Side-chain changes in a nanobody designed against a RanGAP protein

The target is a protein from Fuerstiella marisgermanici annotated as a Ran GTPase-activating protein (RanGAP), or possibly one domain of it.

Target sequence: MRWPWGEGGLNCVQAMPALEMLYLDNSQISDESFSEFAANCSSSNPKLSAVFLENCAITDASKAALLQLVQHPSMSKLRLTGTKISRAVFEELFAAAPELSFSYGIGGGAEE

Starting nanobody: QVQLQESGGGLVQAGGSLRLSCAASGSTSSIQAMGWYRQAPGKEREQVAGINTLGTIRYADSVKGRFTISRDNDTVYLQMNSLKPEDTAVYYCAASEYYNLYREGDWAYWGQGTQVTVSS

The predicted pose of the binder on its target:
């Protein structure tokens, strides 16, 4: 599922029990909206296995939400490249779920 | 696009040592893990070792204590000591944009391979 970026939260995702992949790349999703999604995803989206957040503006305020997300039983992939998540928070996520396929680091607009 | 170039393979007697190198070039800032796989004739390809940019390291049980993986920037090394004839294989360098060292499907980039032959 690709999310057309704009206003509003992820509330519509709660009605998608067959969802396997959530594409939020380059979206303006807030820490608050992401937190609401993460709190509900294990019940609302039991098949969810991949979440793509490349170049999203989520910050370390989303740490608890991200820790919830990586505990989702079907979760296998989480792309965090280009977010505002600090390396320290990423290291905590990796330590909590080292078997997940994480991407992390400088995203679009970064010096290469 | 990432290109991987292996070097250091060759023929060595059992008990000997070899050091493999793999240099990555191209869009290397996306690489978060590098590693080594090997394939002997008639066998499936298997992971030998992997390392990520956090310093996490994994070895196959068959090489633990004999092989050492290390990384210096965009170059990964495999020091192979106490070599045995069963280590004979083509050794492939691989790279991933993911930190996980266990998912074979995450390794998107592969070198051409370098032959290691251990005579008895």
């Amino acid at each position: 599922m690709r999310w057309p970026w704009g206003e509003g939260g992820l509330n519509c995702v709660q009605a998608m029990p067959a969802l396997e992949m959530l594409y939020l790349d380059n979206s303006q999703i807030s820490d608050e909206s992401f937190s609401e999604f993460a709190a509900n995803c294990s019940s609302s989206n039991p098949k969810l296995s991949a979440v793509f957040l490349e170049n999203c503006a989520i910050t370390d305020a989303s740490k608890a939400a991200l820790l919830q997300l990586v505990q989702h039983p079907s979760m296998s992939k989480l792309r965090l490249t280009g977010t505002k998540i600090s390396r320290a928070v990423f290291e905590e996520l990796f330590a909590a779920a080292p078997e997940l396929s994480f991407s992390y680091g400088i995203g679009g607009g970064a010096e290469e | 696009q990432v290109q991987l170039q292996e070097s250091g393979g060759g023929l060595v007697q059992a008990g000997g040592s070899l050091r493999l190198s793999c240099a990555a070039s191209g869009s290397t800032s996306s690489i978060q893990a590098m590693g080594w796989y090997r394939q002997a004739p008639g066998k499936e390809r298997e992971q030998v070792a992997g390392i990520n940019t956090l310093g996490t390291i994994r070895y196959a049980d068959s090489v633990k204590g004999r092989f050492t993986i290390s990384r210096d920037n965009d170059t990964v090394y495999l020091q192979m000591n106490s070599l045995k004839p069963e280590d004979t294989a083509v050794y492939y360098c691989a790279a991933s944009e993911y930190y996980n060292l266990y998912r074979e499907g995450d390794w998107a980039y592969w070198g051409q391979g370098t032959q290691v032959t251990v005579s008895s």

The site spans a target helix (R87, F90, E91, F94), neighbouring strands (K77, R79, S101 to S103) and loops (S76, P98 to L100, Y104). Numbering is sequential along each chain and follows no antibody scheme. All structures and effects described here are model predictions, untested by experiment. Each variant is made from and compared with the template, the best nanobody design so far.

The first variant combines Q32L in CDR1 with Y99R in CDR3. Binder Q32 hydrogen-bonds to the backbone of target Y104, while binder Y99 lies against target F90, F94 and Y104 and pairs backbones with target F102. Predicted affinity decreases, and the nanobody cannot be placed reliably. Leucine cannot make the side-chain hydrogen bond and arginine puts a charge among aromatic rings; either could be responsible.

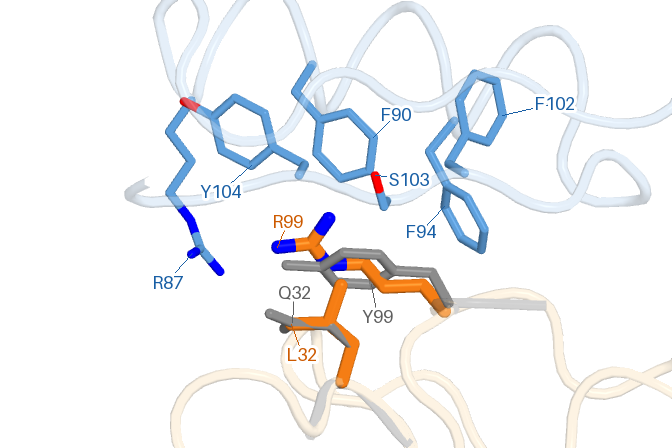
Y99R and Q32L, overlaid on the template's pose near target F90, F94, F102 and Y104, with old side chains gray, new ones orange and target residues blue. In every panel, a dashed line is a polar contact in that particular model; some don't hold up in repeat predictions, and the text doesn't count them.

N100H alters a CDR3 residue that touches target E99 and L100 and hydrogen-bonds to the backbone of target P98 and E99. The result is a decrease in predicted affinity. No dependable binding mode emerges, perhaps because a ring fits this loop less well than a small amide.

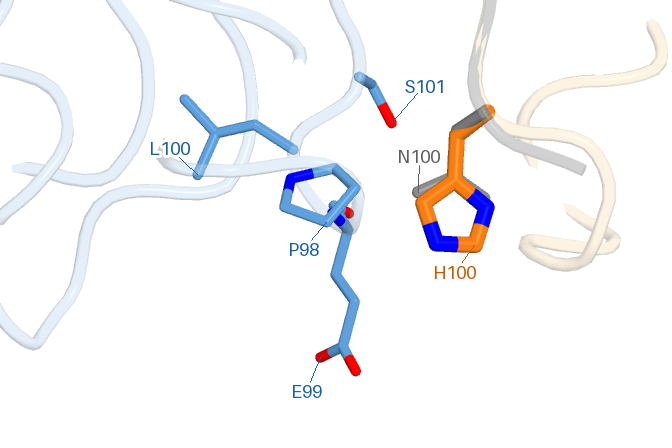
N100H beside target P98, E99, L100 and S101.

L54Q in CDR2 is paired with E97Y in CDR3. Binder L54 rests on target E91 and F94, and binder E97 forms a salt bridge with target R79. Predicted affinity decreases, leaving the complex ill-defined. The variant both makes a nonpolar contact polar and removes a charge partner, and the two effects cannot be separated.

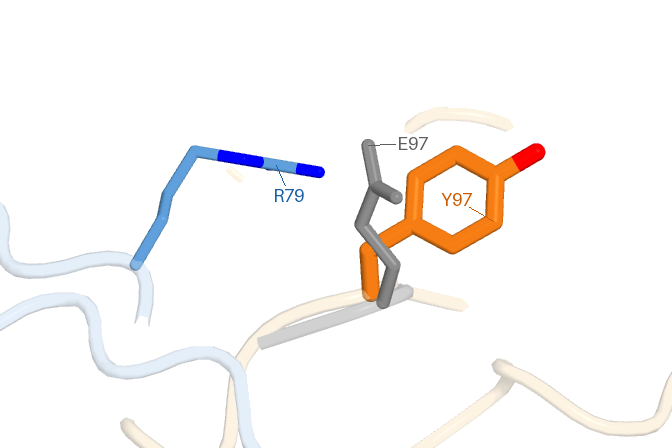
E97Y, overlaid on the template's pose, with target R79.

Y99W enlarges the binder ring that sits among target F90, F94, F102 and Y104. With this change, predicted affinity decreases and the docking becomes uncertain. Aromatic character alone seems insufficient, and the indole may be the wrong size or shape for the space.

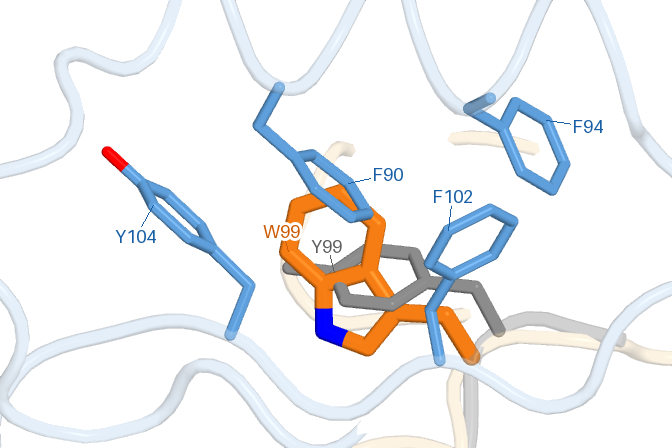
Y99W among target F90, F94, F102 and Y104.

T53K changes a CDR2 threonine that has no persistent contact with the target. Predicted affinity increases, and this variant becomes the template. The lysine only grazes target R87, while neighbouring binder L54 gains contact with target F90. Two positive side chains offer no charge pairing, so the benefit may be indirect, through a better seating of CDR2 on the helix.

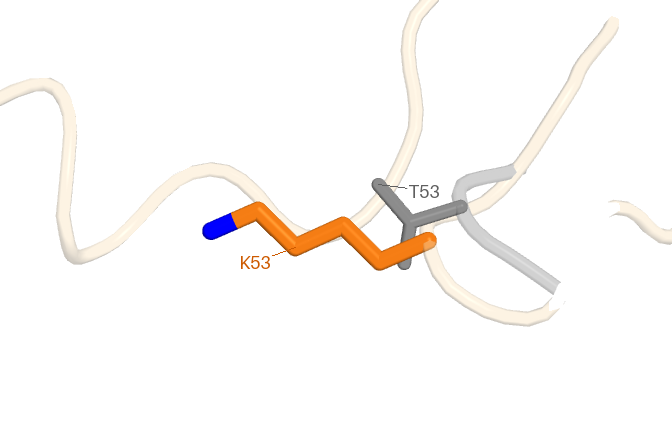
T53K, with no target residue near enough to be drawn.

Y102I replaces a CDR3 tyrosine that likewise makes no lasting target contact. An increase in predicted affinity follows, and the change joins T53K in the template. The isoleucine lies against target E99, although binder N100 loses its hydrogen bonds to the backbone of target P98 and E99. The new packing may outweigh that loss, but the contacts alone do not settle the reason.

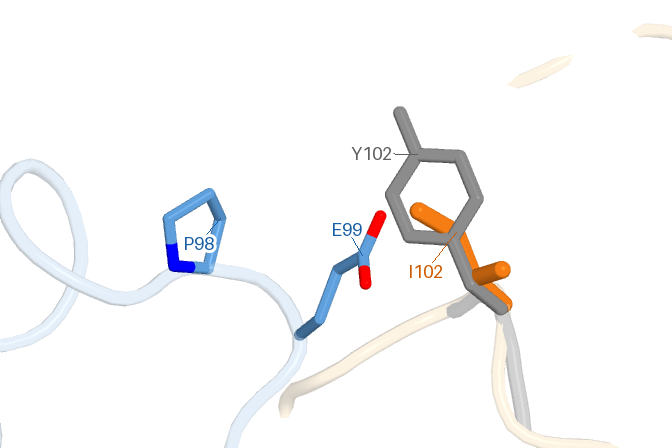
Y102I near target P98 and E99.

L54F puts a ring in place of the binder leucine, which now covers target F90, E91 and F94. Predicted affinity decreases sharply. The phenylalanine keeps those partners and adds target R87, and binder N100 regains its bond to the target E99 backbone. These contacts do not explain the decline, though the larger, stiffer side chain may sit awkwardly on the helix.

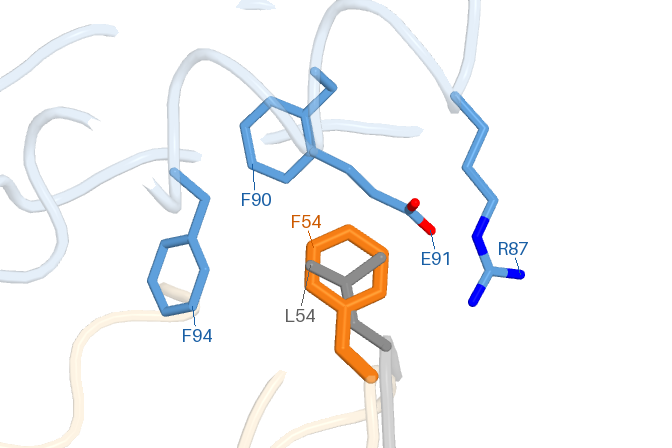
L54F with target R87, F90, E91 and F94.

Y98R and D106V are introduced together in CDR3. Binder Y98 lies across target K77, R79, S101, F102 and S103 and hydrogen-bonds to R79; binder D106 hydrogen-bonds to target S101. The decrease in predicted affinity is large, and no reliable complex is found. Arginine would face the target's positive K77 and R79, and valine cannot form the serine bond, so both changes are plausible causes.

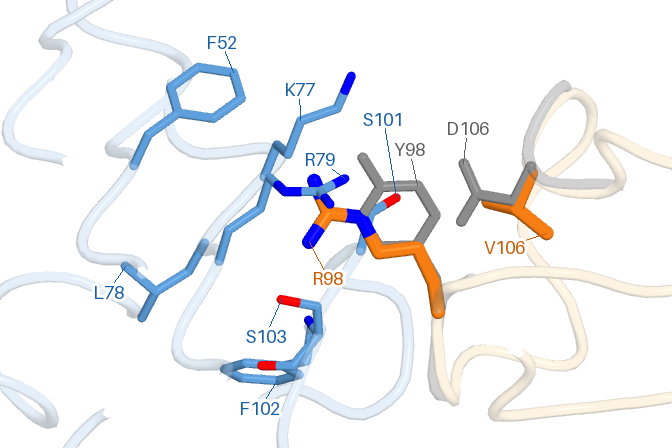
Y98R and D106V, overlaid on the template's pose near target K77, R79 and S101 to S103.

R103D reverses the charge of a CDR3 residue that hydrogen-bonds to the backbone of target E99. Predicted affinity decreases steeply, and the binding geometry is unresolved. Aspartate is short, cannot donate a hydrogen bond to a backbone carbonyl and may be repelled by the target glutamate.

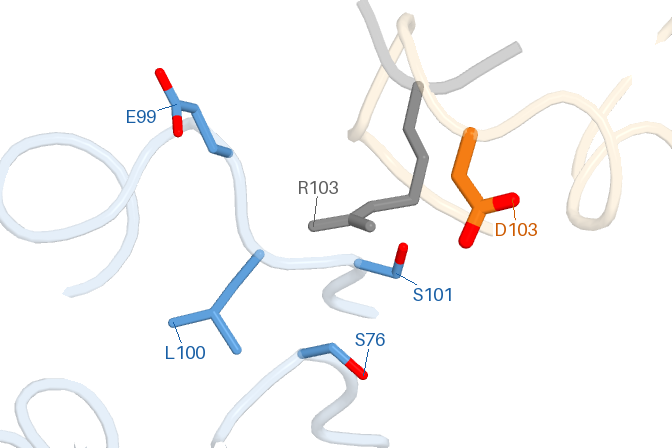
R103D near target S76, E99, L100 and S101.

N100Y replaces the binder asparagine, which in this template touches target E99 and L100 without its earlier hydrogen bonds. Here predicted affinity decreases markedly. The nanobody has no well-supported placement, which, as with histidine, suggests little room for a ring against this loop.

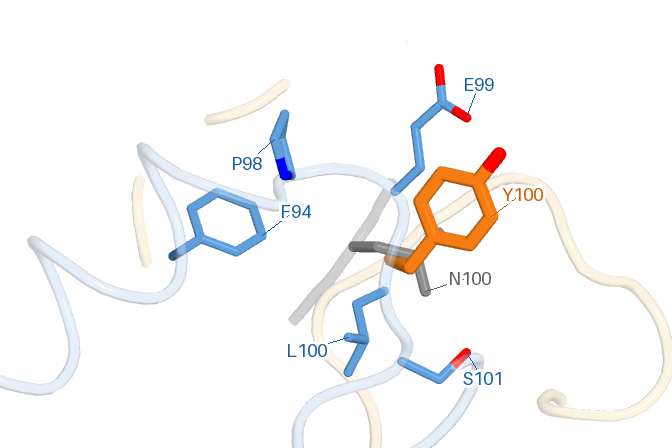
N100Y with target F94 and P98 to S101.

Y98L substitutes an aliphatic side chain for the binder tyrosine that spans the target strands and hydrogen-bonds to target R79. Predicted affinity decreases. Leucine still touches target R79, F102 and S103 but loses K77, S101 and the hydrogen bond. Elsewhere, the backbone of binder K53 gains a bond to target R87, and binder Q32 loses its bond to target Y104. Leucine appears to replace only part of the tyrosine's broad, flat contact.

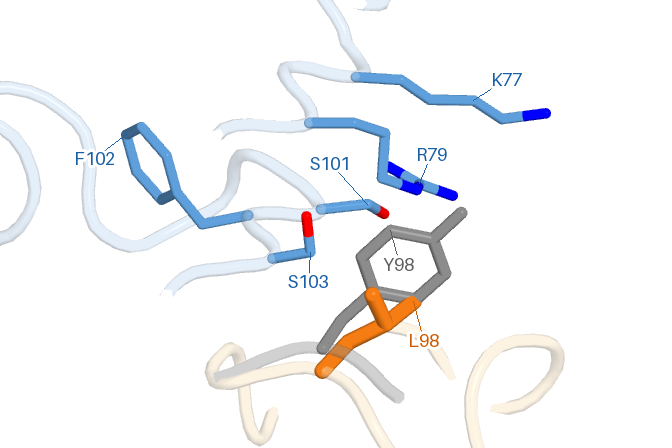
Y98L over target K77, R79 and S101 to S103.

Y98N places a small polar residue at the same position, where tyrosine reaches from target K77 to S103. This brings a large decrease in predicted affinity, with no trustworthy docking. Asparagine can form hydrogen bonds, but probably offers too little surface to cover the strands.

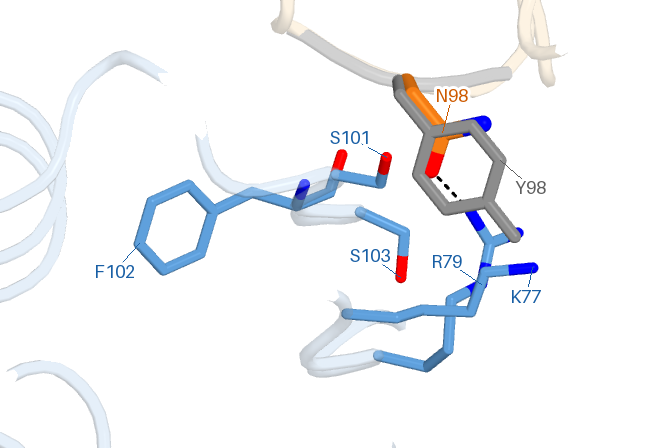
Y98N over target K77, R79 and S101 to S103.

S29H in CDR1 accompanies D106N. Binder S29 has no consistent target contact in this template, and binder D106 bonds to target S101. Predicted affinity decreases substantially. The histidine stays free of the target and the asparagine keeps the serine bond; binder N100 regains a bond to the target P98 backbone, while binder I102 leaves target E99. Losing the negative charge near target K77 could matter, but neither change is isolated.

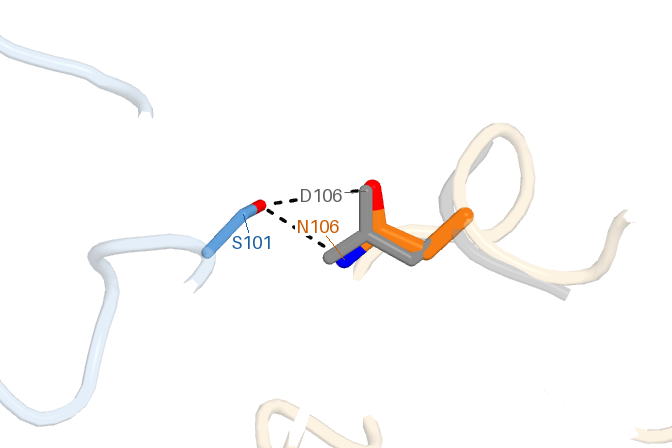
D106N with target S101.

L54A trims the binder leucine that rests on target F90, E91 and F94. For this variant, predicted affinity decreases sharply and the interface is no longer well defined. A methyl group probably leaves the two target phenylalanines poorly covered. Together with L54F, this suggests a narrow preference for leucine's size and shape.

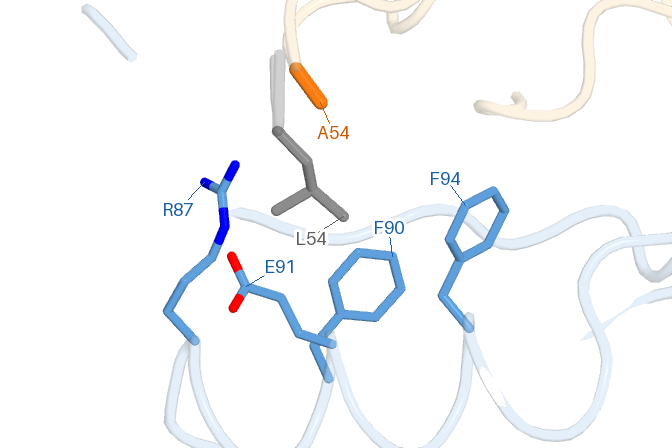
L54A facing target R87, F90, E91 and F94.

N100R puts a long, positive side chain where the binder asparagine meets target E99 and L100. The outcome is a pronounced decrease in predicted affinity. The binding mode is uncertain despite the possibility of pairing with the target glutamate. Histidine, tyrosine and arginine are all larger than asparagine, so crowding is a likely common cause.

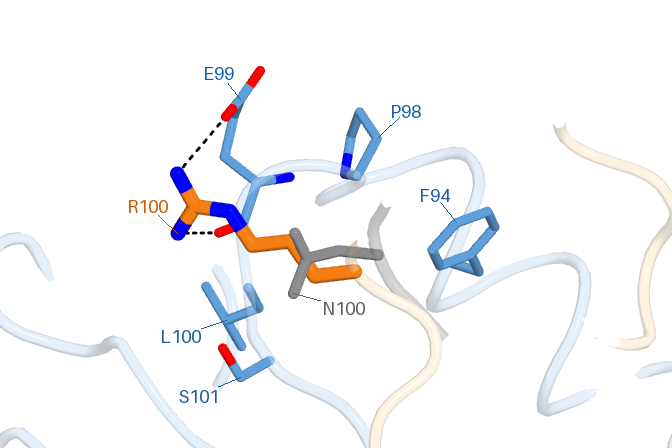
N100R with target F94 and P98 to S101.

L54A is next combined with Y98W, altering both the binder leucine on the target helix and the binder tyrosine on the target strands. Predicted affinity decreases greatly, and no credible arrangement of the chains results. Because L54A alone also causes a large decline, this variant says little about tryptophan at binder position 98.

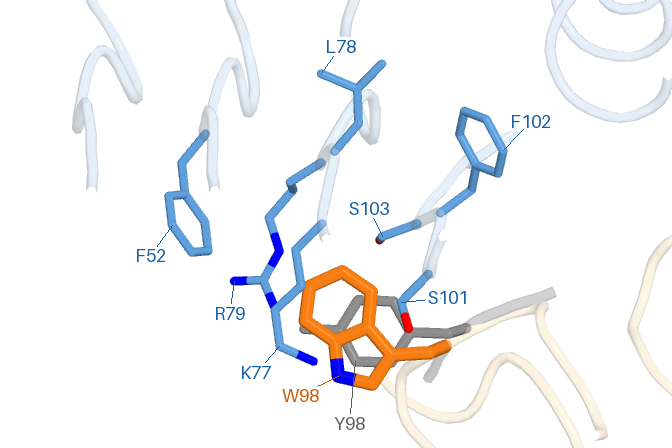
Y98W near target K77, R79 and S101 to S103.

D106E lengthens by one methylene the binder acid that hydrogen-bonds to target S101. Predicted affinity decreases strongly. Glutamate keeps both the charge and the bond, while binder N100 regains a bond to the target E99 backbone and binder I102 loses contact with that residue. Charge is therefore not enough here, and the extra length may displace CDR3, although the contacts give no clear explanation.

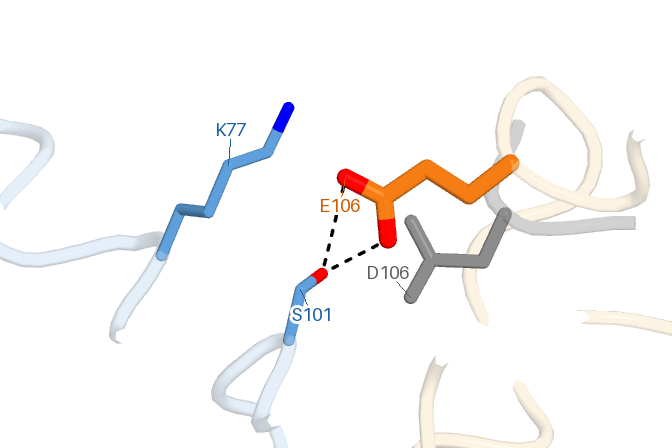
D106E with target K77 and S101.

Q32S is combined with R103K. Binder Q32 hydrogen-bonds to the backbone of target Y104, and binder R103 to that of target E99. Predicted affinity increases, and both changes enter the template. The serine only brushes target Y104, and binder I102 loses its contact with target E99, but the lysine bonds to target S101 and to the backbone of target S76 and E99. Its compact amino group may fit well among these acceptors, though neither change is tested alone.

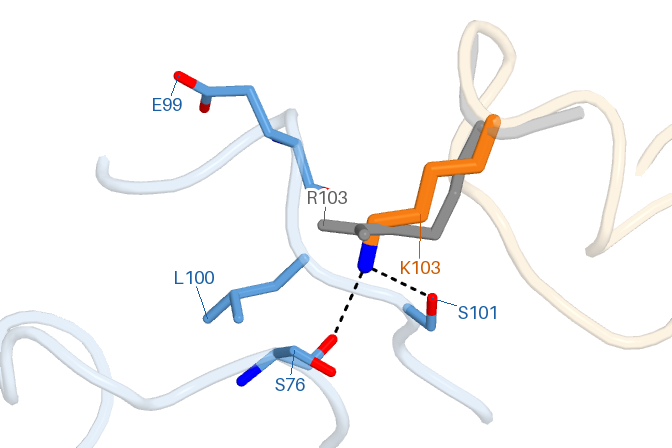
R103K among target S76, E99, L100 and S101.

This last template, carrying Q32S, T53K, Y102I and R103K, is the best design overall. Its predicted affinity is much higher than that of the starting nanobody, and its interface is modelled with confidence.

Final nanobody: QVQLQESGGGLVQAGGSLRLSCAASGSTSSISAMGWYRQAPGKEREQVAGINKLGTIRYADSVKGRFTISRDNDTVYLQMNSLKPEDTAVYYCAASEYYNLIKEGDWAYWGQGTQVTVSS

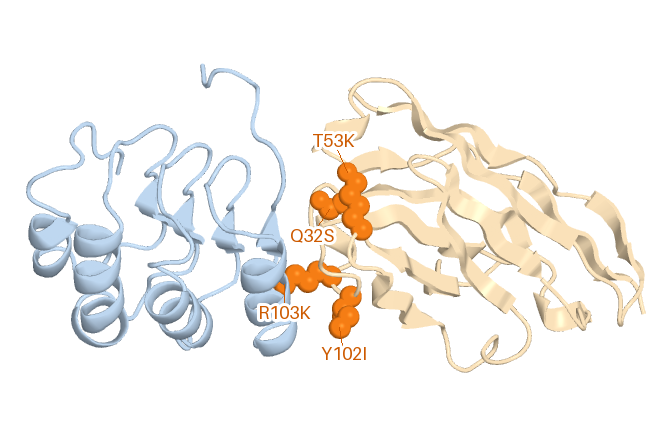
The whole final complex, with the target pale blue, the binder pale orange and side chains that differ from the start as orange spheres.

Against this target, the predictions favor two tyrosines at the centre of CDR3. Binder Y98 covers the target strands and hydrogen-bonds to target R79, which also forms a salt bridge with binder E97. Binder Y99 sits among target F90, F94 and Y104 and pairs backbones with target F102. On the helix, the favored arrangement is a medium-sized aliphatic residue, binder L54, over target F90, E91 and F94. It is flanked by binder T56 on target F94 and binder K53, whose backbone bonds to target R87.

Around target E99 and S101, the predictions favor a small residue such as asparagine at binder position 100, a positive hydrogen-bond donor at 103 and the short acid aspartate at 106. Isoleucine is preferred to tyrosine at binder position 102, although it has no steady target contact in the final model. The binder changes to avoid are larger residues at 100, an acid at 103, a longer acid at 106, alanine or phenylalanine at 54, leucine or asparagine at 98, and tryptophan at 99.